# Building a binder for a Shewanella CIA30 family protein, one replacement at a time

Target, a CIA30 family protein from Shewanella: MINIGQWQIINDTVMGGVSRSQVDTVNRQLHFSGTVSIANNGGFASIKAPISISPVNSTPAVLNPNKPTIKITVKGDGNCYQLRLQTCESIYDSPKNYQSYFTTAANQWQHFYFSHEQFVESYRGQVFPQRPHPNLAALSHIGFLIANQRNQDFHLIIGNIELIDANQTLN

Starting binder, a 63-residue minibinder: MSQGPLTTEKGKKAFARFLKKKGIITYEAVRRYLREIAKLFPDYNALTDEEISEAAAEIQARI

Folding the sequences together gives this model.
Amino acid sequence: MINIGQWQIINDTVMGGVSRSQVDTVNRQLHFSGTVSIANNGGFASIKAPISISPVNSTPAVLNPNKPTIKITVKGDGNCYQLRLQTCESIYDSPKNYQSYFTTAANQWQHFYFSHEQFVESYRGQVFPQRPHPNLAALSHIGFLIANQRNQDFHLIIGNIELIDANQTLN
Amino acid sequence: MSQGPLTTEKGKKAFARFLKKKGIITYEAVRRYLREIAKLFPDYNALTDEEISEAAAEIQARI
């Protein structure tokens, strides 16, 4: 079982950019929308929330941290988005950040599935594909980001986020 | 975010201009601001205190 905390907006404005976004809950669906601007060395809008996994039958064997699949159910606008993850192995370790892209079809509900191998580590705005993939058992935050190196309006509706057993996707 | 605002010279200069306009001028003010936004900004919450201090010095030098 996963628990997602409060969604926090994080736009390029903290570094001088001028992108704008909002996040609202409408009919139990999360609406992430706004305008991305590349002015002032900006070019992204994002939301992030804490996420935790509550073990019901808690063992590493029941929820293998390298096997679970993240499933999202979204209705997009034709834009390409990133699913972003943050992991933290312990209080003594620095967190690590990861990204994977998904491209939405306009005005259609879609399911996207992400194994841990589909994520690449990112650090200070660059990606490092040769570094290890995320340990999903150490997942601490989940986020959505849009940055397509152009000015654009956007609207992403997030209906559901699930962790599912890889055996359920292999049927 | 292909250029990284604390990684490229263009990004560092843009950020320094932004901080100067906000009146964030001294090393300690820059370091404090950078520590606060690092908690929020994607990819920057992985910075150590030492890396934050180094980045703050680099940005301050361009103010």

Every structure here, and every verdict on binding, comes from a prediction model; nothing has been measured at the bench.

The site on the target mixes greasy and polar ground. Val14 and Met15, at the end of a short helix, form a hydrophobic patch with Ile10, Phe44 and Leu145 nearby. Beside it lies a polar region: Lys48, Arg84, Gln86 and Asn97 on strands, then a loop running from Tyr123 to Gln126.

The binder is a small bundle of three helices. In the starting model, its N-terminal stretch and helix 1 lie over Met15, with Leu6, Phe15 and Phe18 all touching it. Helix 2 adds Tyr33 and Ile37 against Val14. The loop after helix 2, from Phe41 to Leu47, reaches into the polar region, and Glu51 on helix 3 hydrogen-bonds to Tyr123.

Each mutant below is compared with the parent, meaning the design that currently leads by prediction. A mutant that beats the parent takes its place.

## The loop after helix 2

The first mutant carries P42L, in the loop just after helix 2. No real change in affinity is predicted, so the parent stays. Pro42 rests on the target's Phe44 and Leu145. Leu42 leaves both and lies against Lys48 and Arg84 instead, while its backbone gains a hydrogen bond to Asn97. The likely reading is an even trade, with greasy contacts given up for a polar one.

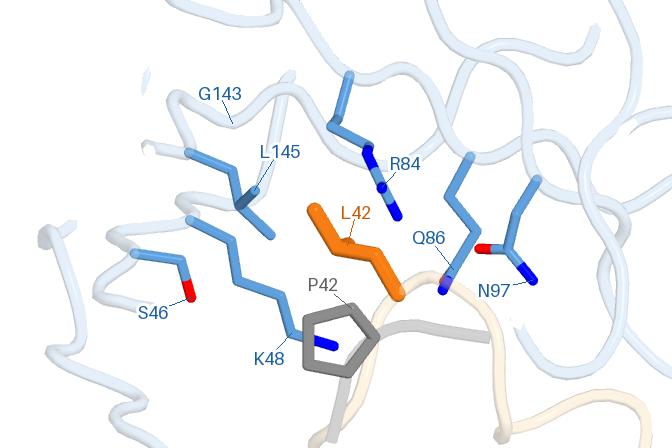
P42L beside the target's Lys48, Arg84, Asn97 and Leu145, with the old side chain in gray, the new one in orange and the target's residues in blue. Dashes in these pictures mark polar contacts in a single prediction; the discussion ignores those that don't recur across predictions.

The neighboring residue is next, with D43S. This replacement is expected to reduce affinity, and the parent is kept. In the parent, Asp43 forms a salt bridge with the target's Arg84, hydrogen-bonds to Ser122 and to the backbone of Gly125, and lies against Ser122, Tyr123 and Arg124. With Ser43 the model settles on no reliable pose, so the new contacts can't be read. Serine is polar but uncharged, so the lost salt bridge probably accounts for much of the damage.

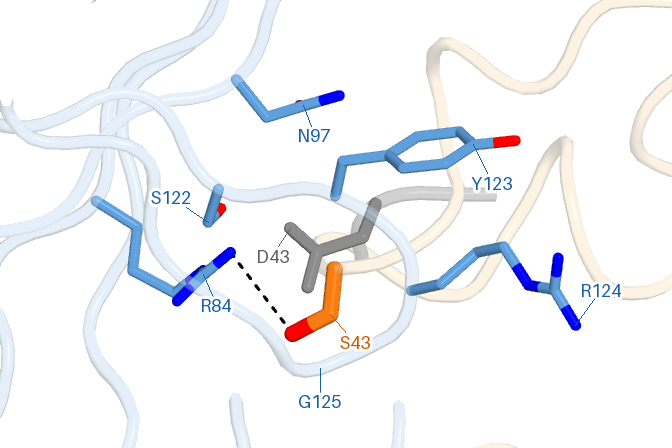
D43S beside the target's Arg84, Ser122, Tyr123, Arg124 and Gly125.

## The N-terminal stretch and helix 1

Residue 3 sits in the flexible stretch ahead of helix 1, and here the replacement is Q3L. It brings a predicted gain, and this mutant becomes the parent. Gln3 has no steady contact with the target, whereas Leu3 packs against Phe44 and Leu145. Asn45 of the binder also picks up a contact with Pro95. A greasy side chain probably suits this spot because the surface it meets is greasy too.

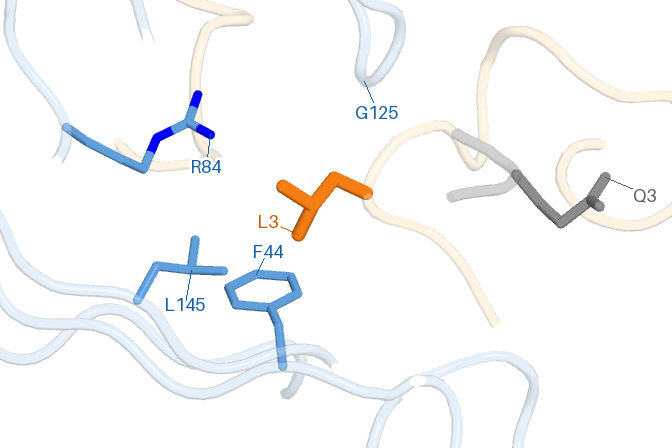
Q3L beside the target's Phe44 and Leu145.

The next mutant pairs L6F, in the same stretch, with F18M, on helix 1. Together they are expected to reduce affinity sharply, so the parent holds. Leu6 touches Met15 and gives a backbone hydrogen bond to Arg124, while Phe18 covers Met15 and Gly16. Neither new residue can be placed with confidence. Both replacements keep the surface hydrophobic, so greasiness alone doesn't explain the loss; the shape of the side chains may matter, and the pair can't show which change does the harm.

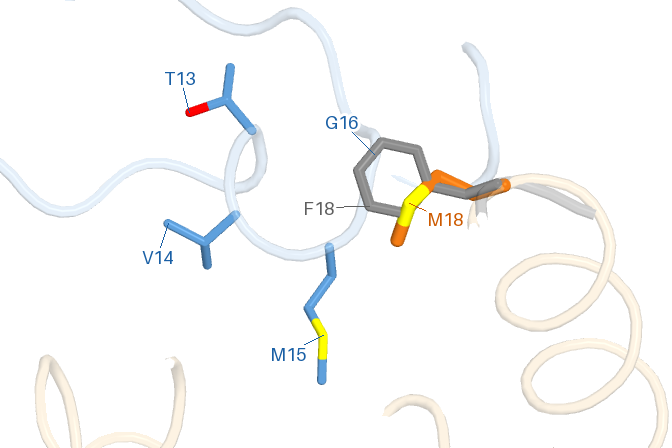
F18M beside the target's Val14, Met15 and Gly16.

## Around the rim: Lys39, Glu51 and Met1

K39W, late in helix 2, comes together with E51L, on helix 3. The result is a large predicted loss, and the parent stays. Lys39 makes only a glancing contact with the target's Lys48, but Glu51 hydrogen-bonds to Tyr123. Leucine can't make that bond with its side chain, which is one plausible cause. The mutant has no dependable pose, however, and the part played by Trp39 remains open.

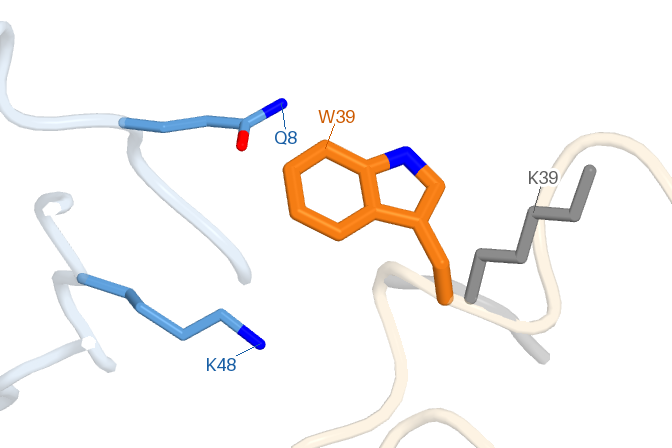
K39W beside the target's Gln8 and Lys48.

Position 39 changes again in the next mutant, which combines M1K, at the very start of the chain, with K39Q. Again affinity is expected to fall steeply, and the parent is unchanged. This is harder to explain. In this parent Met1 has no lasting contact and Lys39 only grazes Lys48, so little is visibly given up. The model finds no trustworthy arrangement for the mutant, and the contacts don't say why.

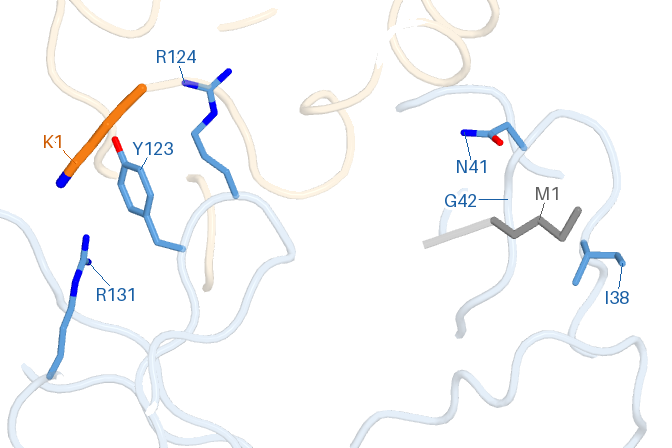
M1K beside the target's Asn41, Tyr123, Arg124 and Arg131.

## The loop again, and the end of helix 2

Two loop positions change together in P42W and N45P. The pair is expected to reduce affinity, and the parent remains. Trp42 makes plenty of contacts: it hydrogen-bonds to Ser46, lies against Lys48, Arg84, Ile142 and Gly143, and its backbone bonds to Asn97. Asn45, in contrast, hydrogen-bonds to Gln86 and Asn97 in the parent, and Pro45 keeps only the contact with Pro95. Elsewhere, Leu3 loses Leu145 and Thr7 loses its hydrogen bond to the backbone of Arg124. The missing polar bonds at position 45 may outweigh what tryptophan adds, though the pair can't prove it.

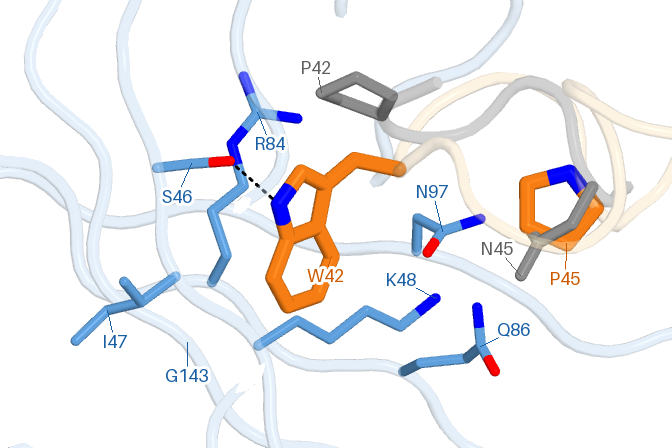
P42W and N45P beside the target's Ser46, Lys48, Arg84, Gln86 and Asn97.

The next mutant joins L6F to L40I, at the end of helix 2. It too shows a predicted loss, and the parent is kept. Phe6 gives up both the contact with Met15 and the backbone hydrogen bond to Arg124, and now only skims that arginine. At position 40, leucine touches the target lightly and isoleucine does no better. Asp43 gains a backbone-to-backbone hydrogen bond with Arg124, but Thr7 loses its bond to that residue's backbone and Asn45 loses Gln86. Phe6 probably contributes to the loss, since its own contacts fade.

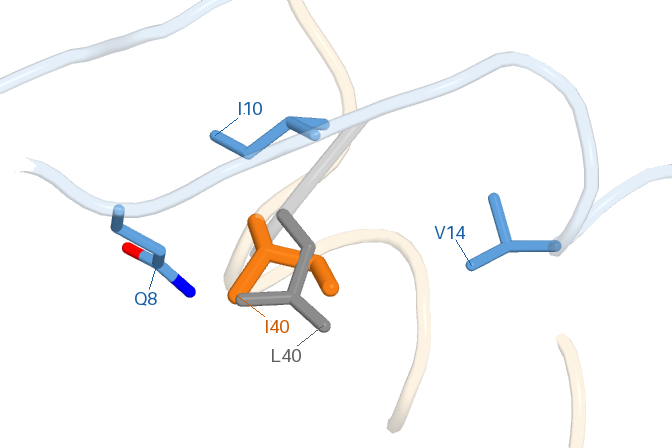
L40I beside the target's Gln8, Ile10 and Val14.

## Helix 1 over Met15, and Asp43 once more

Helix 1 takes two replacements at once, G11L and F15A. A large predicted loss follows, and the parent stands. Gly11 only brushes Asn41, but Phe15 packs against Met15. Alanine is far too small to fill the space of a phenylalanine, which may be part of the trouble. The mutant's pose is too uncertain to show what Leu11 does.

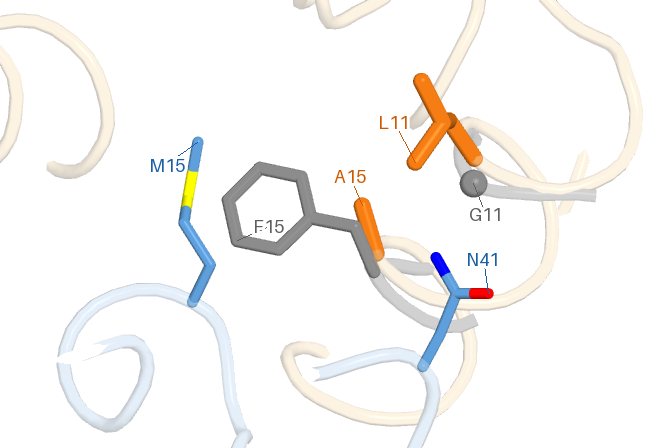
G11L and F15A beside the target's Met15 and Asn41.

D43G returns to the loop and removes the side chain of Asp43 altogether. Affinity is expected to drop sharply, so the parent stays as it is. Asp43 still holds its salt bridge with Arg84 here, along with a hydrogen bond to the backbone of Gly125 and contacts with Ser122 and Tyr123. Glycine has no side chain with which to make any of these. The complex is no longer modelled with confidence, which fits the idea that the charge at this position matters.

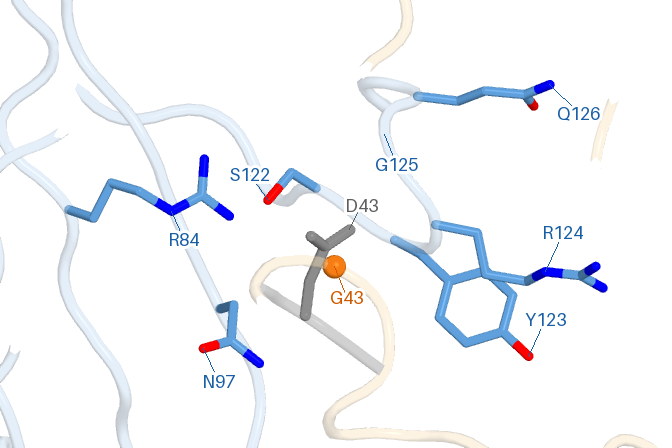
D43G beside the target's Arg84, Ser122, Tyr123 and Gly125.

Back on helix 1, F15H and F18Y arrive together. This pair also brings a large predicted loss, and the parent is retained. Both phenylalanines lie on Met15, and Phe18 reaches Gly16 as well. Histidine and tyrosine are aromatic but more polar, which may suit this greasy patch poorly. No firm pose emerges, so the blame can't be divided between them.

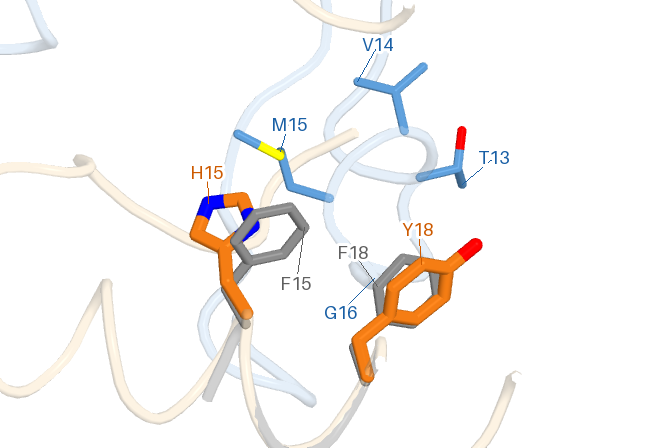
F15H and F18Y beside the target's Val14, Met15 and Gly16.

## Pro5 and Leu40

One mutant now changes both the N-terminal stretch, with P5F, and the end of helix 2, with L40D. Its predicted gain is large, and it becomes the new parent. Pro5 touches Met15; Phe5 keeps that contact and adds Asn41. Leu40 barely meets Gln8 and Ile10, whereas Asp40 hydrogen-bonds to Gln8, packs against it, and bonds through its backbone to Lys48. Pro42 gains Ile10, while Leu3 loses Leu145. A negative charge near Lys48 is probably more at home than a leucine with little to cover, but the two replacements were never modelled apart, so the credit is shared.

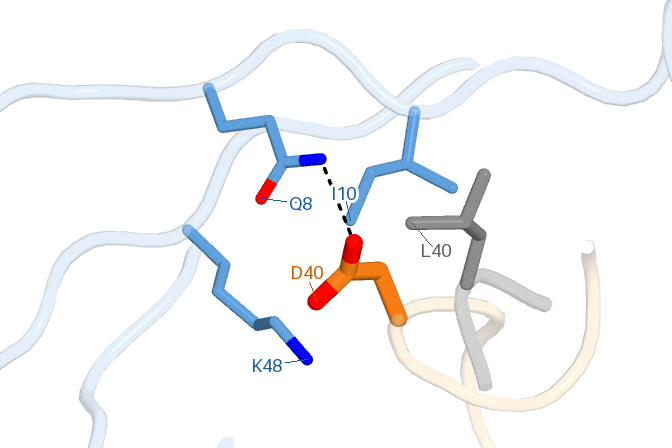
L40D beside the target's Gln8, Ile10 and Lys48.

## Phe41 and Pro42

P42W is now tried alone on the new parent. The predicted affinity hardly moves, and the parent stays. Pro42 lies against Ile10, Phe44 and Leu145. Trp42 swaps these for Lys48, Arg84 and Gly143 and adds a hydrogen bond to Ser46. Asp43 adjusts as well: its backbone bonds to Asn97 and its side chain to the backbone of Arg124, though it no longer packs on that arginine. As with P42L, greasy contacts seem to be exchanged for polar surroundings at no net profit.

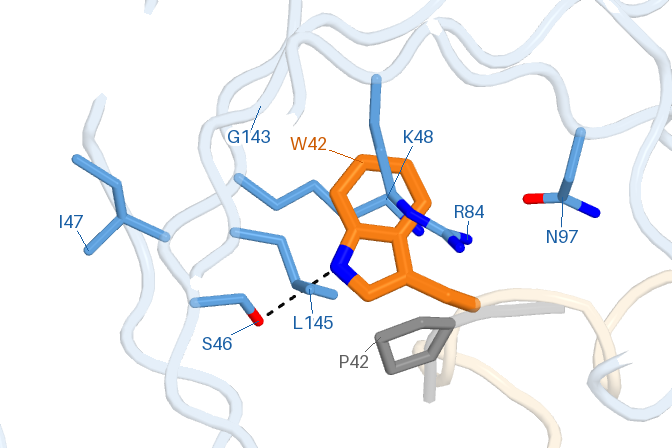
P42W beside the target's Ser46, Lys48, Arg84, Gly143 and Leu145.

Next door, F41M is also tried alone. It makes no appreciable difference to the prediction, and the parent is kept. Phe41 touches Val14, Met15 and Phe44; Met41 keeps the last two and lets go of Val14. Asp43 again trades its packing on Arg124 for a hydrogen bond to that residue's backbone. Methionine is also hydrophobic, which probably explains why the swap is tolerated.

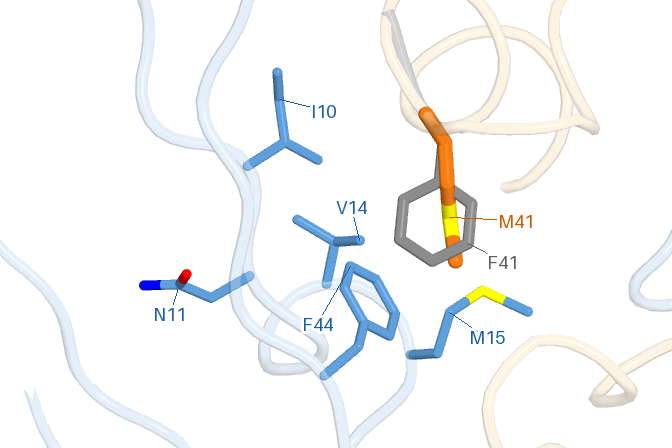
F41M beside the target's Val14, Met15 and Phe44.

The following mutant carries both, F41M and P42W. This time the pair is expected to enhance affinity, and it becomes the parent. Met41 again holds Met15 and Phe44 without Val14. Trp42 hydrogen-bonds to Ser46 and spreads over Ser46, Lys48, Arg84, Gln86, Gly143 and Leu145, a wider footprint than it has alone. Ser2 gains Phe44, and Asp43 makes the same two new hydrogen bonds seen with P42W. There is a cost, because Asp40 loses its side-chain contacts with Gln8. Since neither replacement helps by itself, the gain seems to depend on the combination, perhaps because the slimmer methionine leaves the large tryptophan more freedom.

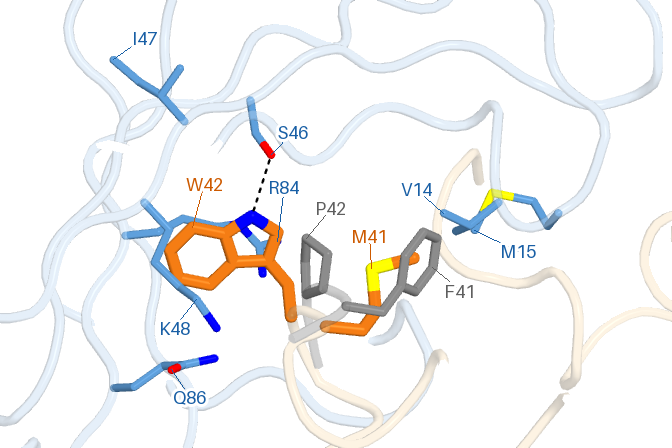
F41M and P42W beside the target's Met15, Ser46, Lys48, Arg84 and Gln86.

## Leu3 and Tyr44

The next mutant joins L3Q, which restores the original residue in the N-terminal stretch, to Y44F in the loop. It is expected to reduce affinity, and the parent remains. Gln3 still rests on Phe44. Phe44 of the binder still packs against Arg124 but loses the hydrogen bond that Tyr44 makes to that residue's backbone, as phenylalanine has no hydroxyl group. Met1 also loses Gly125, Ser2 loses the target's Phe44, and Thr7 loses its bond to the backbone of Arg124. Asp40 regains its hydrogen bond to Gln8 and Met41 touches Val14, evidently not enough to compensate.

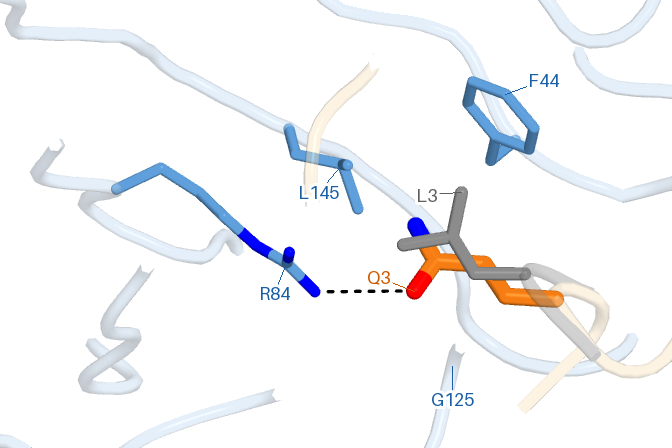
L3Q beside the target's Phe44, Arg84 and Leu145.

## The finished complex

The design left standing is the parent of that last mutant. It carries Q3L, P5F, L40D, F41M and P42W, and it shows a large predicted gain over the starting binder, with a confidently modelled interface.

Final binder: MSLGFLTTEKGKKAFARFLKKKGIITYEAVRRYLREIAKDMWDYNALTDEEISEAAAEIQARI

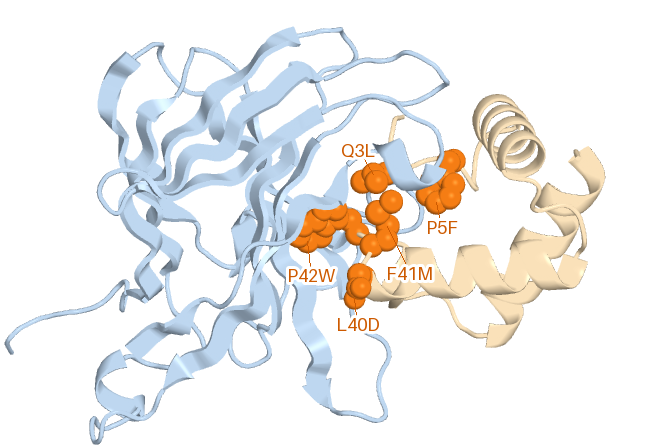
The whole final complex, with the target in pale blue, the binder in pale orange and the side chains that differ from the start as orange spheres.

## What this target wants from a binder

The clearest preference is for aspartate at binder position 43. It faces Arg84 and the loop around Tyr123 to Gly125, and both serine and glycine there are predicted to weaken binding. A negative charge is what the predictions favor, and neither a small polar residue nor a bare backbone replaces it.

Over Met15, the predictions favor keeping phenylalanine at positions 15 and 18. Smaller, more polar or differently shaped residues all appear in losing mutants, although always in pairs. Leucine at position 6 looks worth keeping for the same reason, with the same doubt.

At position 3, a greasy side chain facing Phe44 is favored: leucine helps when it arrives alone, and the mutant that removes it loses ground, though Y44F shares the blame. Phenylalanine at position 5 and aspartate at position 40 come as a successful pair whose shares are unknown.

Positions 41 and 42 are best considered together. Methionine and tryptophan are each neutral alone but favorable as a pair. Around them, the polar partners Asn45, Tyr44 and Glu51 seem worth preserving, since each loses a hydrogen bond or the chance of one when replaced by a greasy residue or proline, again only in paired tests. Changes at Met1 and Lys39 also accompany large predicted losses that the contacts leave unexplained, so caution is sensible there.